# Side-chain changes in a nanobody against a Chitinophaga protein

Target sequence: MFSRGWFCAVLCMLILFGNSAYSQSKNRYVSKYSETAIALMNETGIPASVILGIAMLESGMGTSKNARLLHNHFGIVGSNKLHKKKGVTYRSRYREFASDDASFQFFAKMVMKKKYYSKMKGDAKYKDWLKHMNNSGYSAAGHEWERRVAGMISRYKLYKLDEQMAYSKK

Starting nanobody (VHH) sequence: QVQLQESGGGLVQAGGSLRLSCAASGSIFSILSMGWYRQAPGKQRELVAVIFKTMTLYADSVKGRFTISRDNAKNTVYLQMDSLRPEDTAVYYCNAISMRGRAERYWGQGTQVTVSS

Predicted starting complex, target first:
Amino acid sequence: MFSRGWFCAVLCMLILFGNSAYSQSKNRYVSKYSETAIALMNETGIPASVILGIAMLESGMGTSKNARLLHNHFGIVGSNKLHKKKGVTYRSRYREFASDDASFQFFAKMVMKKKYYSKMKGDAKYKDWLKHMNNSGYSAAGHEWERRVAGMISRYKLYKLDEQMAYSKK
Amino acid sequence: QVQLQESGGGLVQAGGSLRLSCAASGSIFSILSMGWYRQAPGKQRELVAVIFKTMTLYADSVKGRFTISRDNAKNTVYLQMDSLRPEDTAVYYCNAISMRGRAERYWGQGTQVTVSS
């Protein structure tokens, strides 16, 4: 099975782009939100990997009802109007946002208010961020939450986004 | 390459208003975010306001008084500064983050804002 004469541009492009196309379809959430995470990182000093890793875990990569119905990618508790949505029986104590990006912005602002933020801002060491966040009680799941977020960052290579850090503490 | 040109600075009485403009040129389609930083004498440059996609971020010290907006047709970002205070006195720098392979930060030359009591 070694037909070389008809590797026209289409077959060569399929070979060349096959892995790339699969990689992008496997990472549709990352492709959709990476620019938002990079922009937030460069304005706040929170690693893009931490932002996306938590968002991916907490939202089921955007598939959760909280993400779809409330635009809430971070599991943030607050008010919502689910009871006013026609045909929706799902109820939740999670906050409704005006957009997906609004939940990302709110998460970043919430982290900026934490005591560890001033020490950590502009540091790209995502494991240290997760440790500080866990030690401050970010999730009732404790170390298991920390492990699962770090797993998301590692599996999807989100730490590579942190190479785009152009944040200045000054 | 991105070039940023600020305008609209000046002297104003406390309680007054100014509108800053920042026009971007060059590789404008790679711009991820635009905004304003300021630097008072003897202080470090600090974030004032930034706009990216559908989001805005403000420093706590200007929230409710300053409004950032964007005109995409003109590649221009505006900072409406209301209820100005003497502590708002600074050089205001337009800033952009461009994503063209690598994220790069670009600065304008700065425009002086002076708020007298």

The target is a mannosyl-glycoprotein endo-beta-N-acetylglucosamidase-like domain-containing protein from Chitinophaga. The site is mostly helical, spanning target E35 to T44 and D101 to M112, along with Q164 and the adjoining loop. The binder's CDR2 lies across the first two stretches, and its CDR3 reaches N42, E43 and Q164.

All structures and binding effects here are computed, not measured. Numbering is sequential along each chain, without an antibody scheme. Each candidate is compared with the baseline, the best design so far.

## N95->K

When N95->K enters the binder's CDR3, predicted affinity falls. The asparagine only grazes target E43, whereas lysine forms a salt bridge with it and hydrogen-bonds to the target N42 backbone. Binder R105 loses its own bond to that backbone, so the two positive side chains may be competing. N95 stays.

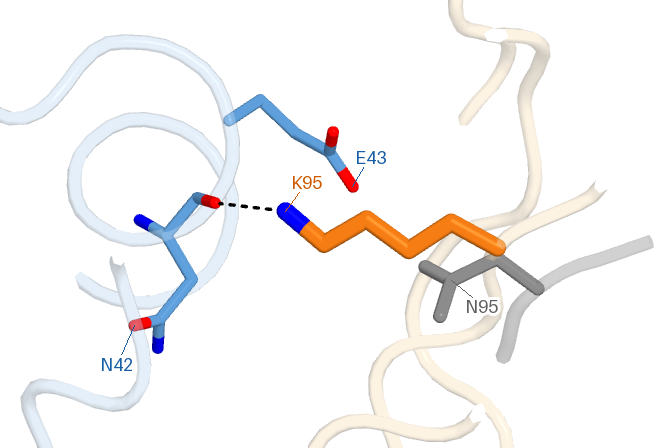
N95->K near target N42 and E43, with the old side chain gray, the new one orange and target residues blue. In every panel, a dashed line is a polar contact in that particular model; the discussion ignores those that don't recur across predictions.

## A103->P

A103->P, also in CDR3, probably leaves the binder holding the target less tightly in the model. Proline still rests against target Q164 but loses alanine's backbone hydrogen bond to it. Proline lacks an amide hydrogen and restricts the loop, and either could explain the cost, which a new contact between binder R105 and target S168 does not offset. A103 stays.

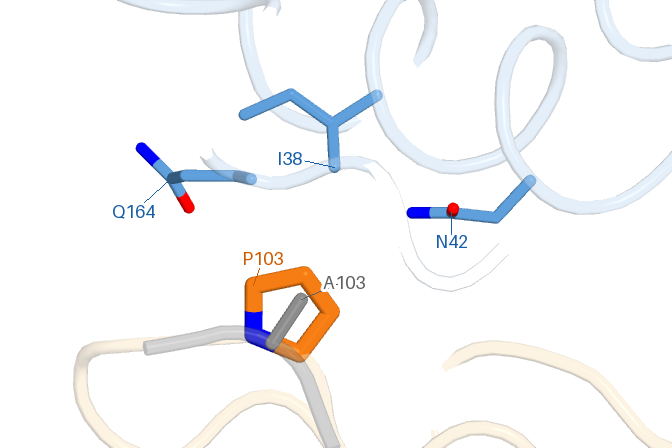
A103->P with target I38, N42 and Q164.

## K53->R and I97->L

For K53->R in CDR2 together with I97->L in CDR3, predicted binding is higher. Arginine keeps lysine's hydrogen bond to target T36 and adds packing and a salt bridge with target D101, a good partner for its broad, charged tip. Leucine contacts target N42 as isoleucine does. The contacts point to arginine, but neither change is tested alone. Both enter the baseline.

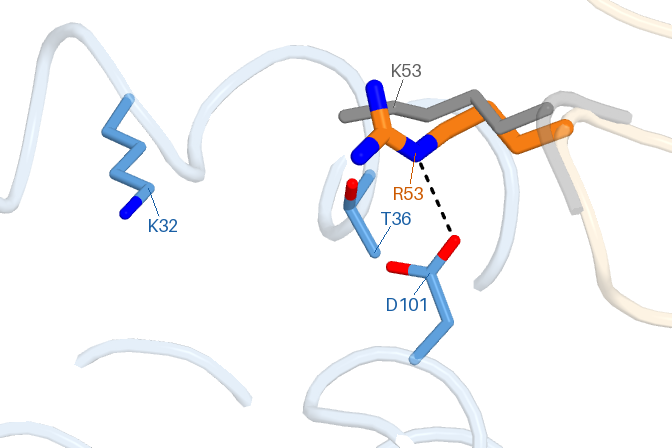
K53->R with target K32, T36 and D101.

## T56->S

The T56->S variant appears, by prediction, to bind about as strongly as the baseline. This CDR2 residue hydrogen-bonds to target Q105 through its backbone, which serine does equally well without threonine's methyl group. T56 stays.

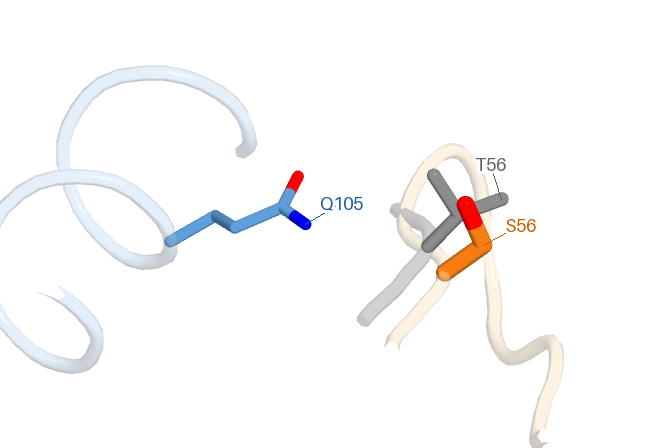
T56->S beside target Q105.

## T56->I

With T56->I, the modelled complex is about as stable as before. The hydroxyl is gone, yet the backbone bond to target Q105 persists, suggesting that the side chain contributes little. The baseline is unchanged.

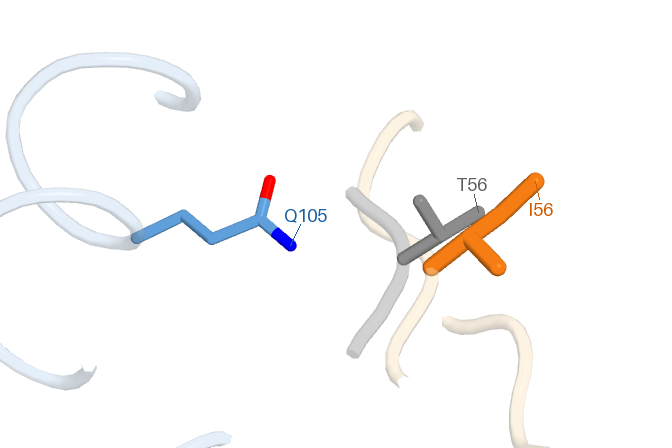
T56->I beside target Q105.

## M55->Y

Putting M55->Y into CDR2 lowers predicted affinity. Methionine lies against target T36, L40, D101 and Q105. Tyrosine keeps D101 and Q105, reaches A102 and hydrogen-bonds to S99, but leaves T36 and L40. Binder R53 gains a salt bridge with target E35, while binder T54 loses its hydrogen bond to D101. The rigid ring seems unable to settle where the flexible, nonpolar methionine does, and M55 stays.

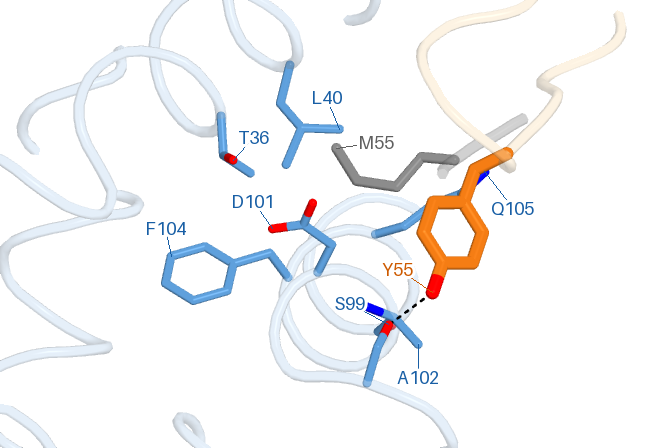
M55->Y among target T36, L40, S99, D101, A102, F104 and Q105.

## R53->N

R53->N is expected to leave the binder much less tightly bound. Short, neutral asparagine hardly reaches target T36 or D101, so arginine's hydrogen bond, packing and salt bridge all disappear. This position appears to need length and positive charge. R53 stays.

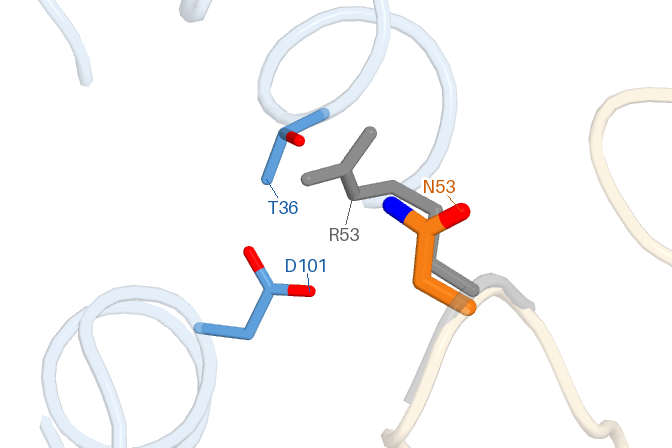
R53->N with target T36 and D101.

## M55->K

For M55->K, predicted binding is far lower. The candidate yields no reliable bound pose, so its contacts cannot be compared with methionine's. Lysine is similarly long and flexible, but burying its charge near target L40 is plausibly costly. M55 stays.

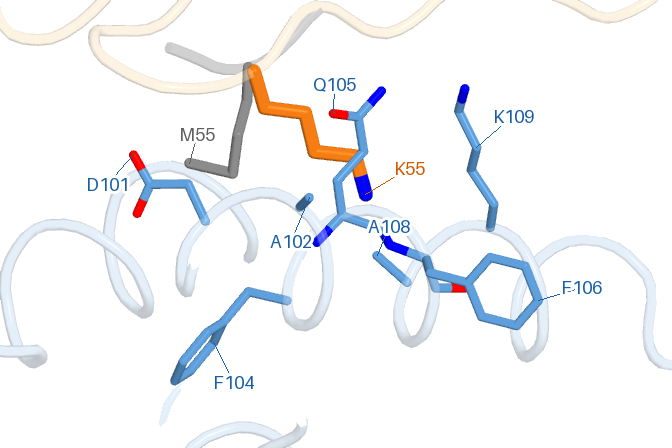
M55->K laid onto the earlier design's pose, with target D101, A102, F104, Q105, F106, A108 and K109.

## R105->A

It seems from the model that the R105->A variant binds about as strongly as the baseline. This CDR3 arginine forms a salt bridge with target E43 and hydrogen-bonds to the backbones of N42 and A166, while alanine merely brushes A166.

The interface also shifts. Binder Y37 gains packing and a hydrogen bond to the backbone of target E43, and binder R45 gains a backbone hydrogen bond with target K121. Binder F52, T54 and M99 lose contacts with target L40, D101 and Q164, respectively. The gains may offset the losses, but the contacts do not settle this. R105 stays.

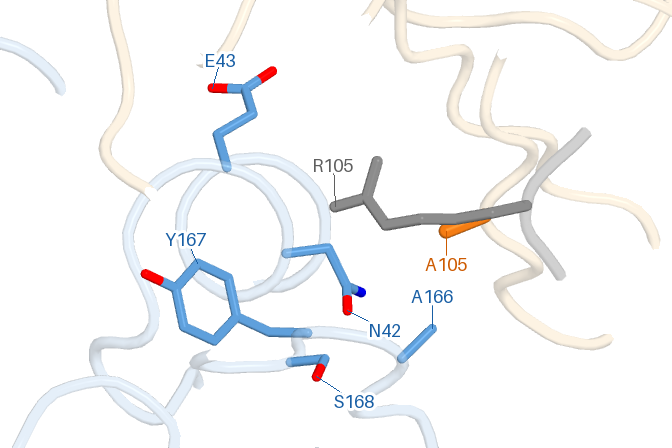
R105->A with target N42, E43, A166, Y167 and S168.

## F52->I

Owing to F52->I in CDR2, the complex is predicted to strengthen. Isoleucine keeps phenylalanine's packing against target A39 and L40 and adds E43. Binder L32 and L97 now also touch target A39, and binder M55 reaches target F104. A compact, branched side chain probably lets its neighbors sit closer to the helices. I52 joins the baseline.

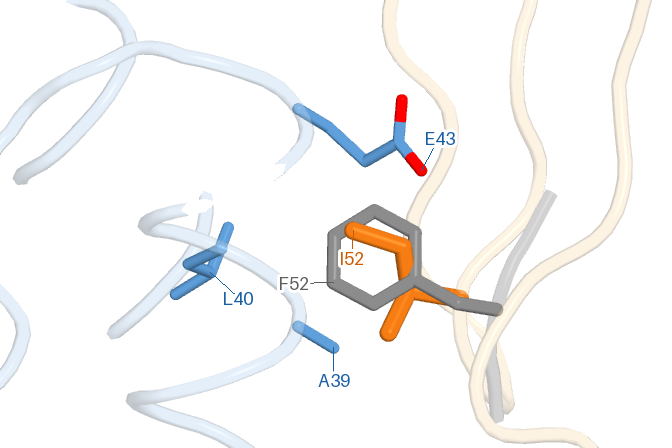
F52->I against target A39, L40 and E43.

## R100->K

When R100->K goes into CDR3, predicted affinity holds. Neither side chain makes lasting contact with the target, and the charge is conserved. Neighboring binder G101 loses its backbone hydrogen bond to target Q164 without evident cost. R100 stays.

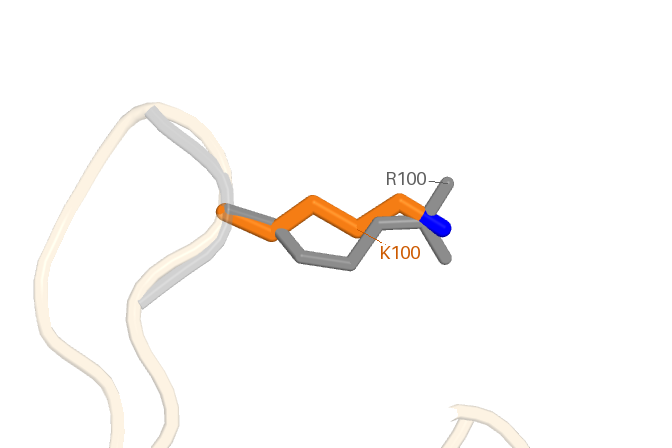
R100->K, with no target residue close enough to draw.

## T56->I with I52 present

On the current baseline, T56->I probably leaves modelled binding about as tight. Either residue again makes the backbone hydrogen bond to target Q105, so the tolerance at this position persists with I52. T56 stays.

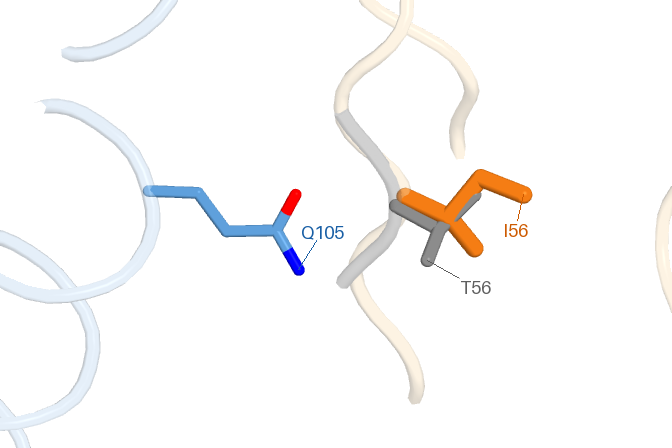
T56->I next to target Q105.

## I52->M

For I52->M, computed binding is far lower. Methionine still meets target A39 and L40 but loses E43. Binder T54 loses its hydrogen bond to target D101, and binder M55 comes away from target D101 and F104. Phenylalanine, isoleucine and methionine are all nonpolar, so shape is the likely difference, with isoleucine best seating the rest of CDR2. I52 stays.

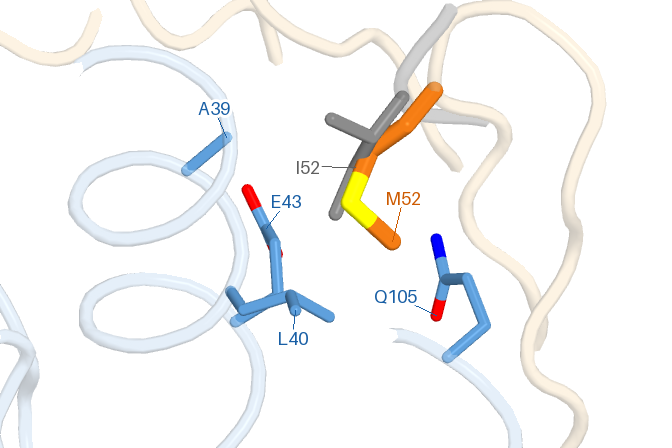
I52->M with target A39, L40, E43 and Q105.

## L57->F

The L57->F variant is predicted to bind more strongly than the baseline. At this CDR2 position leucine touches only target K109, whereas phenylalanine also meets L40, T44, Q105, A108 and M112. The ring appears to fill a largely nonpolar space between the helices, outweighing the loss of binder Y37's hydrogen bond to target E43. F57 joins the baseline.

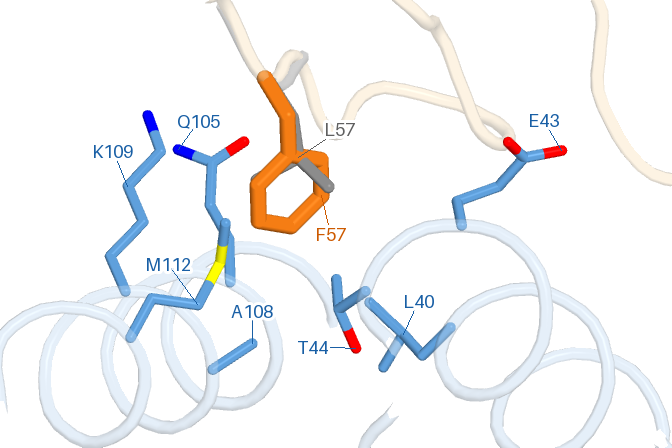
L57->F among target L40, E43, T44, Q105, A108, K109 and M112.

## N95->D and R105->Y

With N95->D and R105->Y together in CDR3, the predicted strength of the complex stays about the same. Neither asparagine nor aspartate at 95 engages the target steadily. Tyrosine keeps the hydrogen bond to the target N42 backbone, but trades the E43 salt bridge and A166 hydrogen bond for packing against A166 and K170.

Binder Y37 gains a hydrogen bond to target K170, and binder L32 and R53 gain packing against target I38 and T36, respectively. Binder S33 loses packing against target E43. The effects of the two changes cannot be separated, and neither is kept.

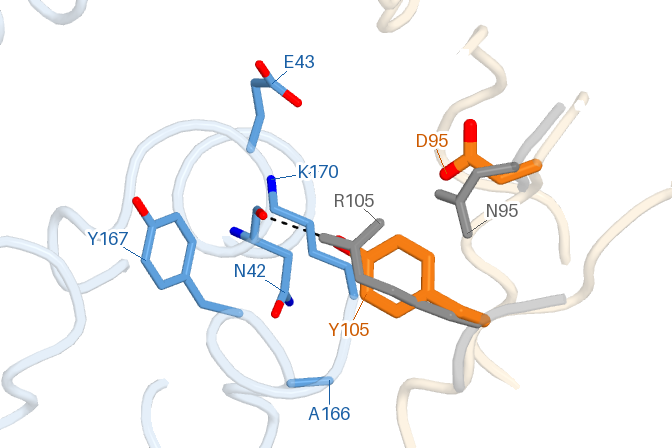
R105->Y and N95->D with target N42, E43, A166, Y167 and K170.

## The resulting design

The best design carries F52->I, K53->R, L57->F and I97->L. It is predicted to bind far more strongly than the starting nanobody, and its interface is modelled with confidence.

Final sequence: QVQLQESGGGLVQAGGSLRLSCAASGSIFSILSMGWYRQAPGKQRELVAVIIRTMTFYADSVKGRFTISRDNAKNTVYLQMDSLRPEDTAVYYCNALSMRGRAERYWGQGTQVTVSS

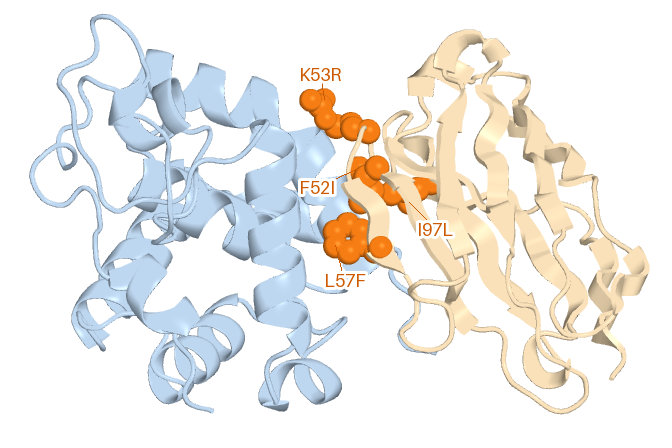
The whole final complex, with the target pale blue, the binder pale orange and side chains that differ from the start as orange spheres.

## What the target wants from a binder

The predictions favor an interface carried by CDR2. Binder position 52 suits a compact, branched nonpolar residue against target A39, L40 and E43. Position 53 suits a long, positive side chain that reaches target D101. Position 55 favors flexible, uncharged methionine near target L40 and F104, and position 57 an aromatic ring among target L40, T44, A108 and M112.

Binder position 56 bonds through its backbone and accepts varied side chains, 100 accepts lysine, and 105 can lose its salt bridge at little predicted cost. L97, against target A39 and N42, is retained without separate evidence of benefit. The predictions argue against methionine at 52, a short neutral residue at 53, tyrosine or lysine at 55, lysine at 95 and proline at 103.